# Mutating an antibody against a Staphylococcus helix-turn-helix regulator

The target is a helix-turn-helix transcriptional regulator from Staphylococcus, or possibly one domain of it.

Target sequence: MDILINLRKRHELTLKQLKDELNKISDLSFDEKRLWQFEKGEKNPTEIEAEVLGHYFNLPYEEFIYFN

The binder is an antibody Fv, with starting sequences: VH: QVQLVESGGGVVRPGRSLRLSCAASGFDLSDYNLNWVRQAPGKGLEWVAYIGYFSRKTYYRDSVKGRFTISRDDSKNTLYLQMNSLRTEDTAVYYCARDSYDFGRIAPGGYAFDVWGLGTTVTVSS VL: DIVMTQSPLSLSVTPGEPASISCRSSQSLKKYLKILVLDWYLQKPGHSPQLLIYLTSNRASGVPDRFSGSGSGTEYTLKISRVEAEDVGVYYCMQGIPLPPTFGQGTKLEIK

Computed backbone of the complex, before any changes:
């Protein structure tokens, strides 16, 4: 998804750094492959994952959820 | 020195419109989510509207949806609230508020209003 | 919308004594985040609100360490270990996730 890659680059984070930060603020276990799949549009975050992303980037979780 | 200053309040009759402005100084508005919060005389705080820093997505409390429009002009460092079809229950002091965010840091933040304006008074009466 | 209910709605405290304000949410705030988005504000008479506590327990810049916040689930507390005259005003809790943000009805603190 374009929003996630643009946010990650705006904050000057590698996928590894983003994974580490998301795992600091939640009980989830993000990994680099899954985050890369989100960025490519191959996978969508779950609602819980979107809430963690939203909290980290200070955005409503709905920004990370696409209804297909 | 970080500051928010609202303007555009006044006394109007029901059904009329007002446009509030919130001028920011000492920081770049484009990096922050922005909110309007109001306080009716003798009452508590009530969130009104939100506009995001990234996608500019907007959210409104149900009682103002369809009547109020939040917008931002980051080139003028200014937030706006267009209030149409005003009602007596819209009477309040209106504050603009900056949502806290430590942009560029690897630390959790957000959804806390760390800078508030001085407020502008809107009175809707016949 | 999440309803935030504060208790008490007012309290009168002798200077130097502790004070405690409770805030209850109508739904559990999200537990799987290691941080809980519950904030506290103070509005002094004639002034705009000011942030005291963010993310349940973090003091905002310049806030004395006599203020502390705690809580989880539906129950949150602001404590003042020793109330001072400058603490007079109305205290509000606010939940910020999910939208819309909602405030408690306020707790007025007065000095005896």
């Amino acid at each position: 998804m374009d929003i996630l890659i643009n946010l990650r680059k705006r904050h000057e984070l590698t996928l590894k750094q983003l994974k580490d930060e998301l795992n600091k603020i939640s009980d989830l276990s993000f990994d680099e492959k899954r985050l890369w799949q989100f960025e490519k549009g191959e996978k969508n975050p779950t609602e819980i994952e979107a809430e963690v992303l939203g909290h980290y980037f200070n955005l409503p979780y709905e920004e990370f959820i696409y209804f297909n | 020195q970080v500051q928010l200053v609202e303007s555009g309040g006044g006394v109007v009759r029901p059904g009329r419109s007002l446009r509030l402005s919130c001028a920011a100084s000492g920081f770049d508005l484009s990096d922050y989510n922005l909110n309007w919060v109001r306080q009716a005389p003798g009452k508590g705080l009530e969130w009104v509207a939100y506009i995001g820093y990234f996608s500019r997505k907007t959210y409104y409390r149900d009682s103002v949806k369809g009547r109020f429009t939040i917008s931002r002009d980051d080139s003028k460092n200014t937030l706006y609230l267009q209030m149409n079809s005003l009602r007596t229950e819209d009477t309040a002091v209106y504050y603009c508020a900056r949502d806290s965010y430590d942009f560029g840091r690897i630390a959790p933040g957000g959804y806390a209003f760390d800078v508030w304006g001085l407020g502008t008074t809107v009175t809707v009466s016949s | 919308d999440i309803v935030m209910t504060q208790s008490p709605l007012s309290l009168s405290v002798t200077p130097g004594e502790p004070a405690s304000i409770s805030c209850r949410s109508s739904q559990s705030l999200k537990k799987y985040l290691k941080i809980l988005v519950l904030d506290w504000y103070l509005q002094k008479p004639g002034h705009s609100p000011q942030l005291l506590i963010y993310l349940t327990s973090n003091r905002a810049s310049g806030v004395p360490d006599r203020f502390s916040g705690s809580g989880s689930g539906t129950e949150y507390t602001l404590k003042i270990s020793r109330v001072e005259a400058e603490d007079v005003g109305v205290y509000y809790c606010m939940q910020g996730i999910p939208l819309p943000p909602t405030f408690g009805q306020g707790t007025k603190l007065e000095i005896k």

The site spans the target's N-terminal helix, the region around I25 to D27, and the helices and loop from I48 to E63. Numbering is sequential along each chain, without a standard antibody scheme. Every structure and binding outcome here is computed rather than measured.

## Heavy-chain G109→F and Y111→F, light-chain L99→I

Problem: Heavy-chain G109 grazes target H55 and N58, heavy-chain Y111 hydrogen-bonds with N58 and L59, and light-chain L99 rests on P60. What is your verdict on G109→F, Y111→F and L99→I together?

Solution: Neutral; predicted binding is flat. The variant cannot be placed reliably, so its contacts offer no explanation. The starting design remains the current lead.

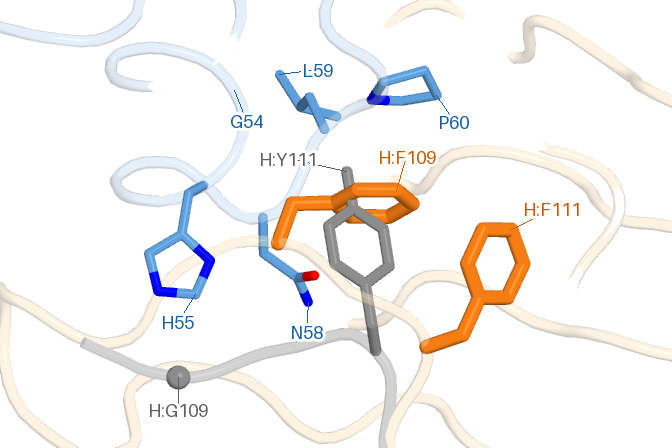
Heavy-chain G109→F and Y111→F on the earlier pose near target H55, N58, L59 and P60, with old side chains gray, new ones orange and target residues blue. Here and below, any dashes link polar atoms that lie close in one sampled model; only those that persist from model to model count as bonds in the text.

## Heavy-chain F54→G

Problem: Heavy-chain F54, in CDR-H2, nestles against target I3, N6, L7 and L59. What impact does F54→G have?

Solution: Predicted binding strength decreases, and F54 stays. The variant's pose is uncertain, but glycine probably leaves this largely hydrophobic patch uncovered.

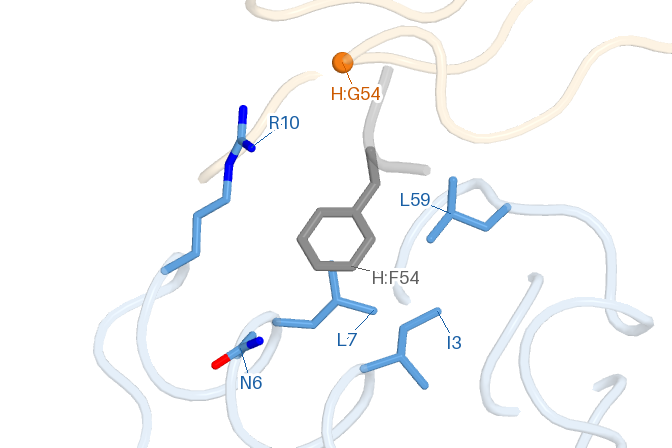
Heavy-chain F54→G on the earlier pose, with target I3, N6, L7, R10 and L59.

## Light-chain Y32→V

Problem: Light-chain Y32, in CDR-L1, lies against target I48, E51 and V52, hydrogen-bonds to E51, and pairs backbones with D27. How does Y32→V change predicted affinity?

Solution: Predicted affinity holds steady, and the mutation is set aside. Valine keeps the backbone bond and touches target L28 and I48, while the heavy-chain G109 backbone gains a hydrogen bond to target H55. These gains may offset the lost tyrosine contacts.

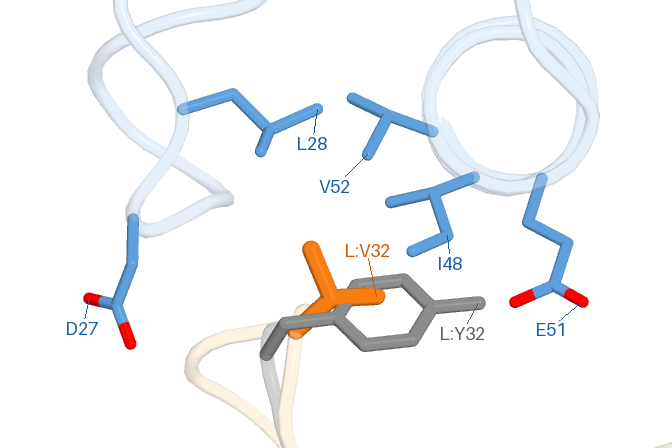
Light-chain Y32→V with target D27, L28, I48, E51 and V52.

## Heavy-chain R105→K

Problem: Heavy-chain R105, in CDR-H3, only brushes target Y56. Which should bind more tightly, the R105→K variant or the current lead?

Solution: Neither; they are predicted to be equivalent, so R105 stays. Lysine finds no lasting contact, suggesting that this charge-preserving swap disturbs little.

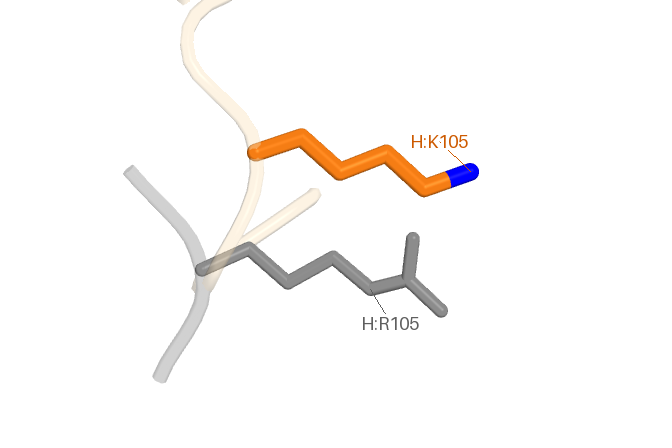
Heavy-chain R105→K in close-up.

## Heavy-chain S100→G and Y101→G, light-chain P98→R

Problem: Heavy-chain S100 skims target N58, heavy-chain Y101 leans on F57 and N58, and light-chain P98, in CDR-L3, has no stable target partner. Are S100→G, Y101→G and P98→R together an upgrade?

Solution: Yes, a predicted upgrade, and this variant becomes the current lead. R98 forms a salt bridge with target E51. The glycines make little contact, and heavy-chain Y111 loses its bond to target L59. The new charge pair is a plausible benefit, though it cannot be separated from the effect of a more flexible CDR-H3.

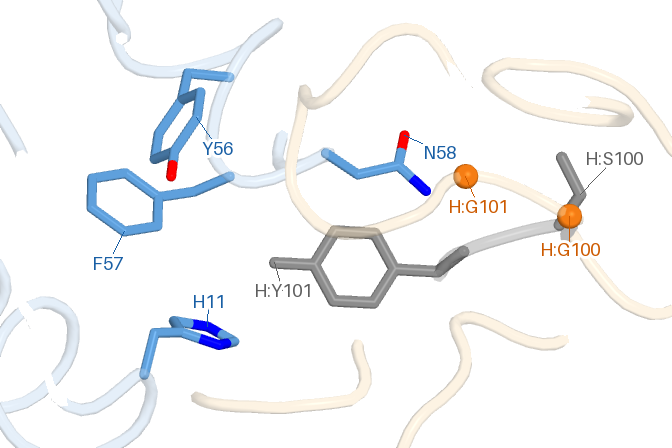
Heavy-chain Y101→G and S100→G with target H11, Y56, F57 and N58.

## Heavy-chain Y53→I

Problem: Heavy-chain Y53, in CDR-H2, sits among target L7, R10, H11 and L59, hydrogen-bonding to H11 and the F57 backbone. How does Y53→I look for binding?

Solution: Poor; modelled binding deteriorates, and Y53 stays. No dependable pose emerges, but isoleucine lacks the hydroxyl and broad ring that probably suit this partly polar surface.

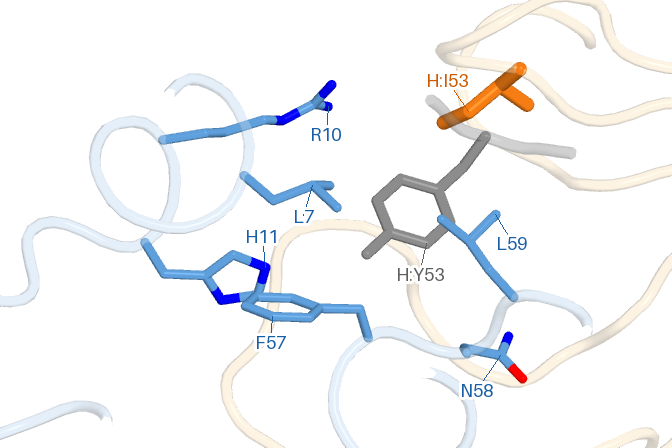
Heavy-chain Y53→I with target L7, R10, H11, F57, N58 and L59.

## Light-chain I97→F

Problem: Light-chain I97, in CDR-L3, rests against target H55. What verdict would you give I97→F?

Solution: Favourable; predicted binding goes up, and F97 joins the current lead. Its backbone hydrogen-bonds to H55, and light-chain Y32 gains contact with target L28. The larger side chain may help by settling the loop into a better position.

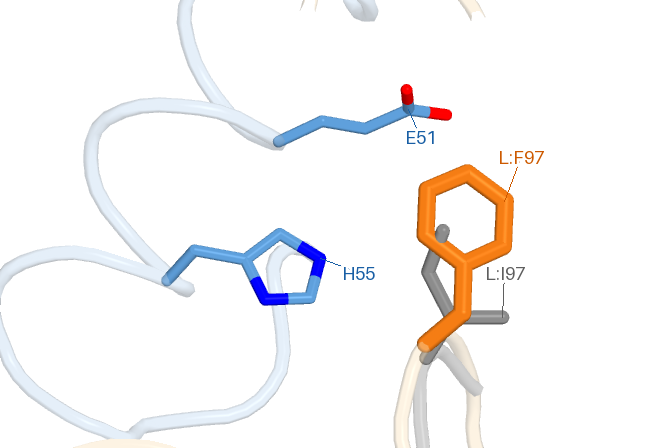
Light-chain I97→F with target E51 and H55.

## Heavy-chain G110→R, light-chain V37→K

Problem: Heavy-chain G110 just reaches target N58, and light-chain V37, in CDR-L1, grazes H55. What is the impact of G110→R with V37→K?

Solution: Computed binding strength increases, and both mutations carry forward. K37 lies along target H55 and hydrogen-bonds to its side chain and backbone. R110 has no persistent target contact, although neighbouring Y111 gains a bond to the target's Y56 backbone. Lysine's reach and amino group offer a likely explanation, but this variant isolates neither mutation.

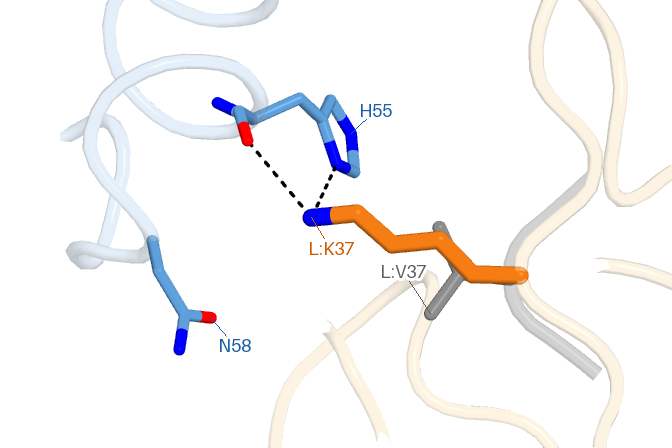
Light-chain V37→K with target H55 and N58.

## Heavy-chain S55→G, K57→S and R105→L

Problem: Heavy-chain S55 hydrogen-bonds to target E63, K57 leans on that same glutamate, and R105 skims several target residues, including Y56. How does predicted affinity respond to S55→G, K57→S and R105→L?

Solution: Predicted affinity holds steady, and none is kept. L105 settles against target E21 and Y56, and heavy-chain I106 reaches Q17 and E21. However, the E63 contacts fade, and heavy-chain P108 and Y111 lose interactions with Y56. Gains and losses seem to cancel.

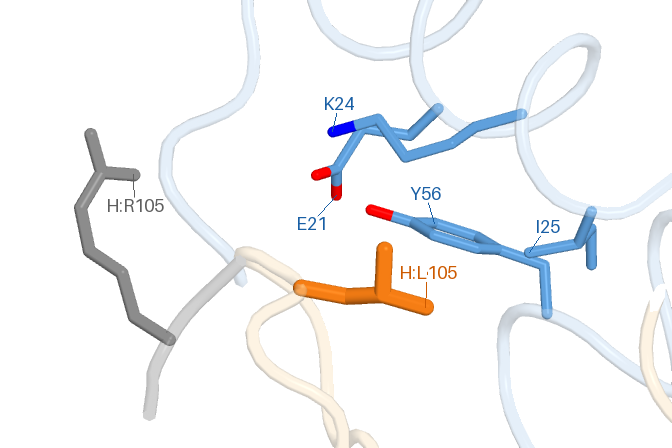
Heavy-chain R105→L with target E21, K24, I25 and Y56, the old binder overlaid on the new pose.

## Light-chain K37→S

Problem: Light-chain K37 holds target H55 through packing and hydrogen bonds. Which should bind more tightly, the K37→S variant or the current lead?

Solution: The current lead is predicted to, and it stays. Serine scarcely reaches H55 and is probably too short to replace those bonds. A new contact between heavy-chain F54 and target R10 apparently cannot compensate.

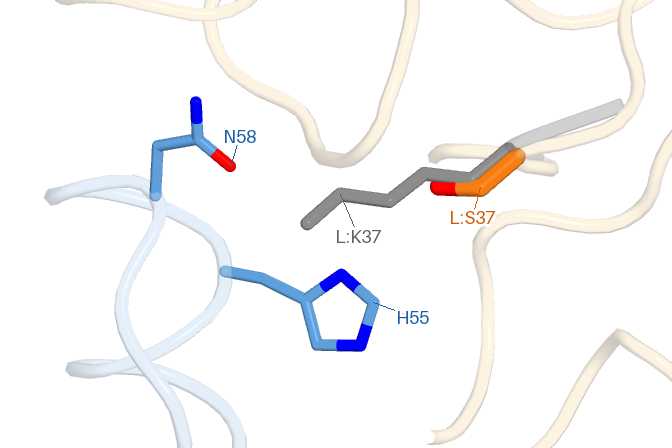
Light-chain K37→S with target H55 and N58.

## Heavy-chain P108→Q, light-chain F97→L

Problem: Heavy-chain P108 now rests on target Y56, and light-chain F97 on H55. Is P108→Q with F97→L an upgrade?

Solution: No, it is a predicted downgrade, and both are dropped. Q108 makes no stable contact, L97 only brushes H55, and light-chain K37 loses its bond to the H55 backbone. Heavy-chain A107 takes up contact with Y56. A looser hold on H55 may explain the decline, though either mutation could be responsible.

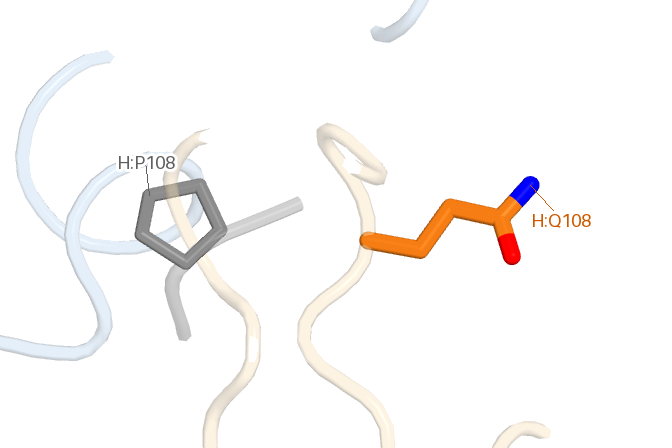
Heavy-chain P108→Q, with the old binder overlaid on the new pose.

## Light-chain K34→F

Problem: Light-chain K34, in CDR-L1, touches target I25 and S26 and shares a backbone hydrogen bond with I25. How does K34→F look?

Solution: Poor; predicted binding deteriorates, so K34 stays. Phenylalanine keeps those interactions and adds target K24 and D27, but light-chain K37 loses its bond to the H55 side chain. Broader local contact may be costing a more useful interaction nearby.

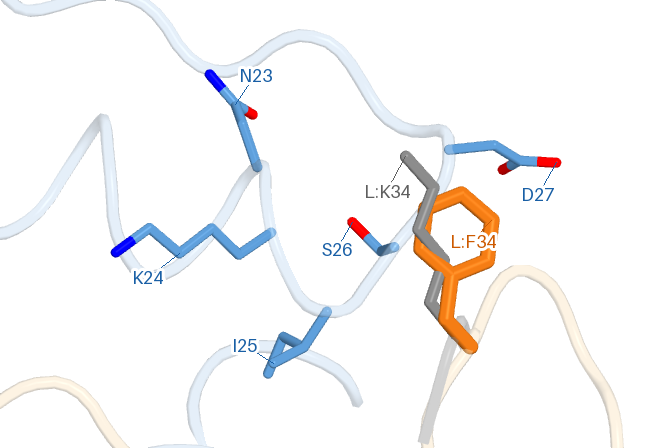
Light-chain K34→F with target N23 through D27.

## Light-chain K37→T

Problem: Light-chain K37 bonds to both the ring and backbone of target H55. What is your verdict on K37→T?

Solution: Unfavourable; computed binding goes down, and K37 remains. Threonine, like serine, hardly meets H55. A polar group seems insufficient here without the length to deliver it.

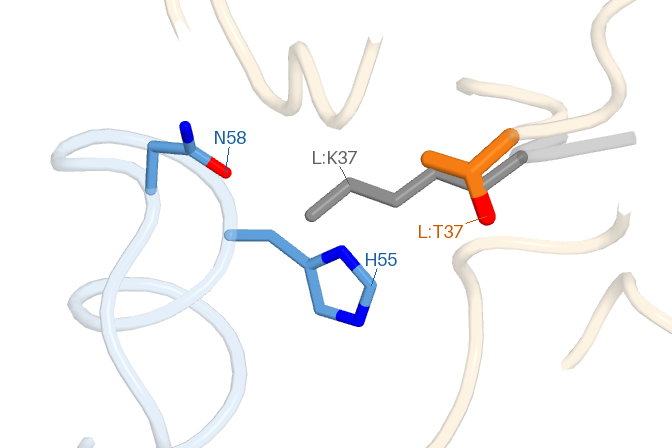
Light-chain K37→T with target H55 and N58.

## Heavy-chain G109→P

Problem: Heavy-chain G109, in CDR-H3, has no consistent target contact in the current lead. What impact does G109→P have?

Solution: Predicted binding strength increases, and P109 enters the current lead. Proline itself only grazes target Y56, and heavy-chain P108 loses its contact there. However, heavy-chain F103 now meets target Y56 and F57, and heavy-chain Y53 gains packing against H11. Proline restricts the backbone, so it probably helps by shaping the loop.

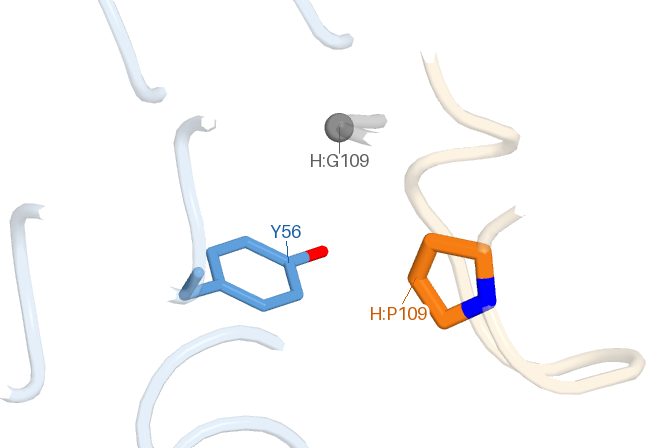
Heavy-chain G109→P with target Y56, the old binder overlaid on the new pose.

## Heavy-chain F54→D

Problem: Heavy-chain F54 still covers target I3, N6, L7 and L59. How does F54→D change predicted affinity?

Solution: Predicted affinity falls sharply, and F54 stays. Aspartate finds no lasting partner, the pose shifts, and heavy-chain Y53 loses its bonds to target H11 and F57, although new bonds form at target E63. As with glycine, hydrophobic cover is lost, and a charge beside that patch probably adds a further penalty.

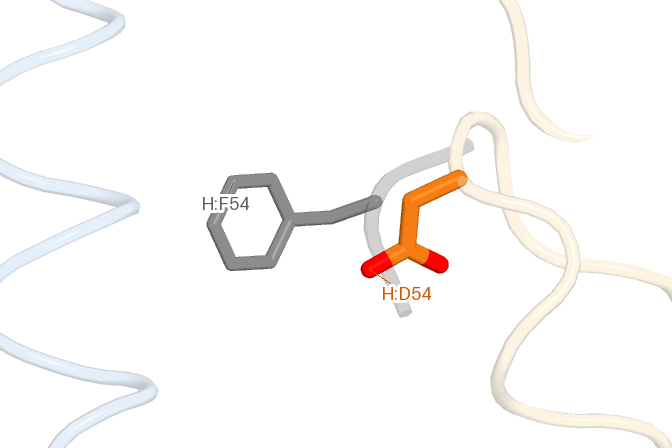
Heavy-chain F54→D, with the old binder overlaid on the new pose.

## Heavy-chain K57→S and A107→P

Problem: Heavy-chain K57 lies against target E63, while heavy-chain A107 has no regular contact. Which should bind more tightly, the variant with K57→S and A107→P or the current lead?

Solution: Neither; the predictions look equivalent, so the current lead stands. S57 hydrogen-bonds to E63, P107 stays unengaged, and heavy-chain F54 adds contact with target R10. One way of meeting E63 may simply replace another.

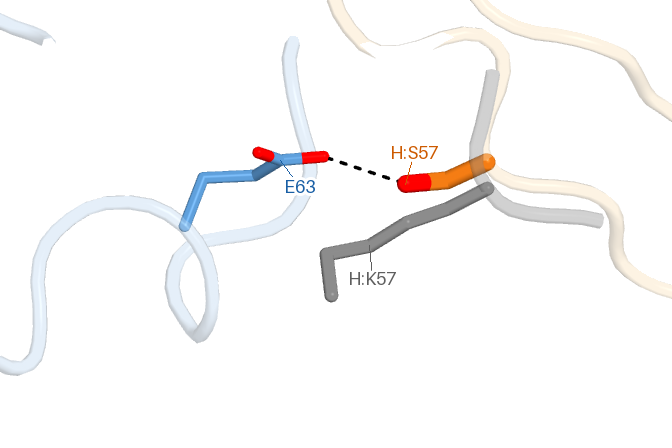
Heavy-chain K57→S with target E63.

## Heavy-chain G104→S, light-chain Y32→V and L99→I

Problem: The heavy-chain G104 backbone hydrogen-bonds to target Y56. Light-chain Y32 touches target I48 and pairs backbones with D27, and light-chain L99 rests on P60. Are G104→S, Y32→V and L99→I together an upgrade?

Solution: No, they are a large predicted downgrade and are discarded. V32 and I99 preserve their local contacts, with V32 adding target L28, but S104 loses the Y56 bond. Hydrogen bonds from heavy-chain D99 to target N58 and light-chain K37 to the H55 backbone also vanish. Serine may distort a turn that needs glycine, but no mutation is isolated.

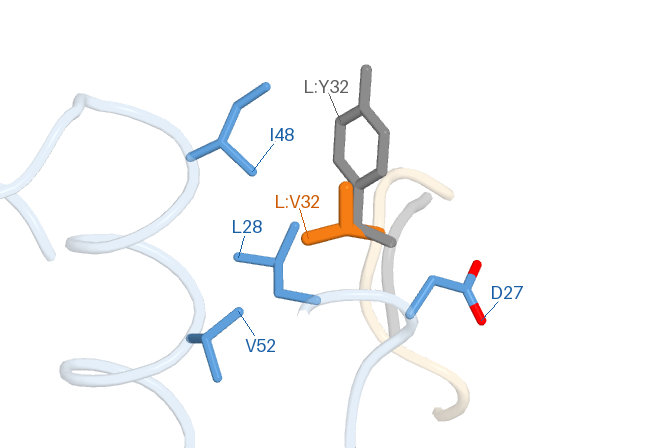
Light-chain Y32→V with target D27, L28, I48 and V52.

## Heavy-chain K57→S and A107→P, light-chain Y32→V

Problem: Heavy-chain K57 touches target E63, heavy-chain A107 lacks a stable partner, and light-chain Y32 meets target D27 and I48. How do K57→S, A107→P and Y32→V look together?

Solution: Very poor; predicted binding deteriorates greatly, and the current lead stays. S57 bonds to target E63, P107 meets Y56, and V32 adds L28. Meanwhile, heavy-chain F103 loses target Y56 and F57, and heavy-chain Y53 loses L7. The heavy-chain pair alone is neutral, so adding Y32→V tips the balance. Since Y32→V is also neutral in the starting design, its cost appears to depend on the other mutations present.

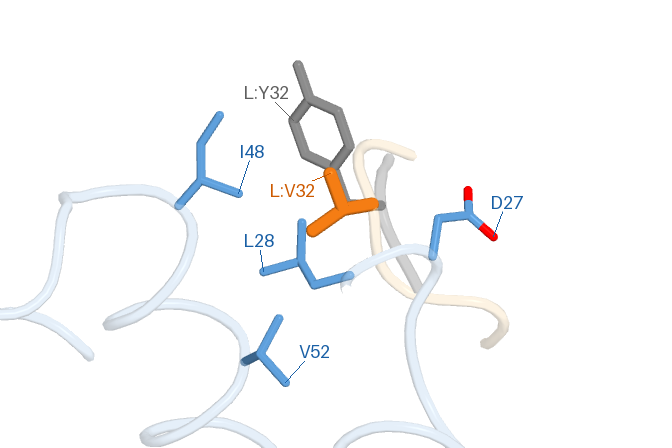
Light-chain Y32→V beside target D27, L28, I48 and V52.

## The final design

The best design carries heavy-chain S100→G, Y101→G, G109→P and G110→R, with light-chain V37→K, I97→F and P98→R. It is predicted to bind far better than the starting design, with moderate confidence in the modelled interface.

Final sequences: VH: QVQLVESGGGVVRPGRSLRLSCAASGFDLSDYNLNWVRQAPGKGLEWVAYIGYFSRKTYYRDSVKGRFTISRDDSKNTLYLQMNSLRTEDTAVYYCARDGGDFGRIAPPRYAFDVWGLGTTVTVSS VL: DIVMTQSPLSLSVTPGEPASISCRSSQSLKKYLKILKLDWYLQKPGHSPQLLIYLTSNRASGVPDRFSGSGSGTEYTLKISRVEAEDVGVYYCMQGFRLPPTFGQGTKLEIK

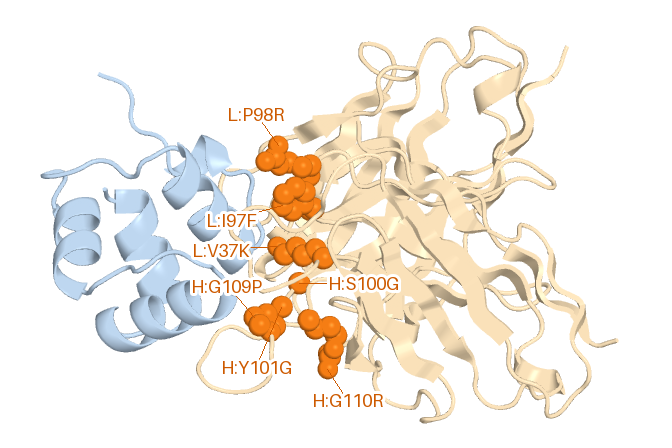
The final complex, with the target pale blue, the binder pale orange and side chains that differ from the start as orange spheres.

## What this target wants from a binder

The predictions favour aromatic residues against the target's N-terminal helix: heavy-chain F54 for the hydrophobic patch around I3, L7 and L59, and heavy-chain Y53 for packing and hydrogen bonds near H11 and F57. At target H55 they favour a long hydrogen-bond donor, light-chain K37, with light-chain F97 alongside. Light-chain R98 complements target E51, though its contribution is never tested alone.

In heavy-chain CDR-H3, shape appears to matter. The favoured loop has proline at 109, with F103 against target Y56 and F57 and the G104 backbone bonded to Y56.

The predictions argue against glycine or aspartate at heavy-chain 54, isoleucine at heavy-chain 53, short polar residues at light-chain 37 and phenylalanine at light-chain 34. They also favour keeping light-chain Y32, which shows that mutations that look harmless separately can be costly in combination.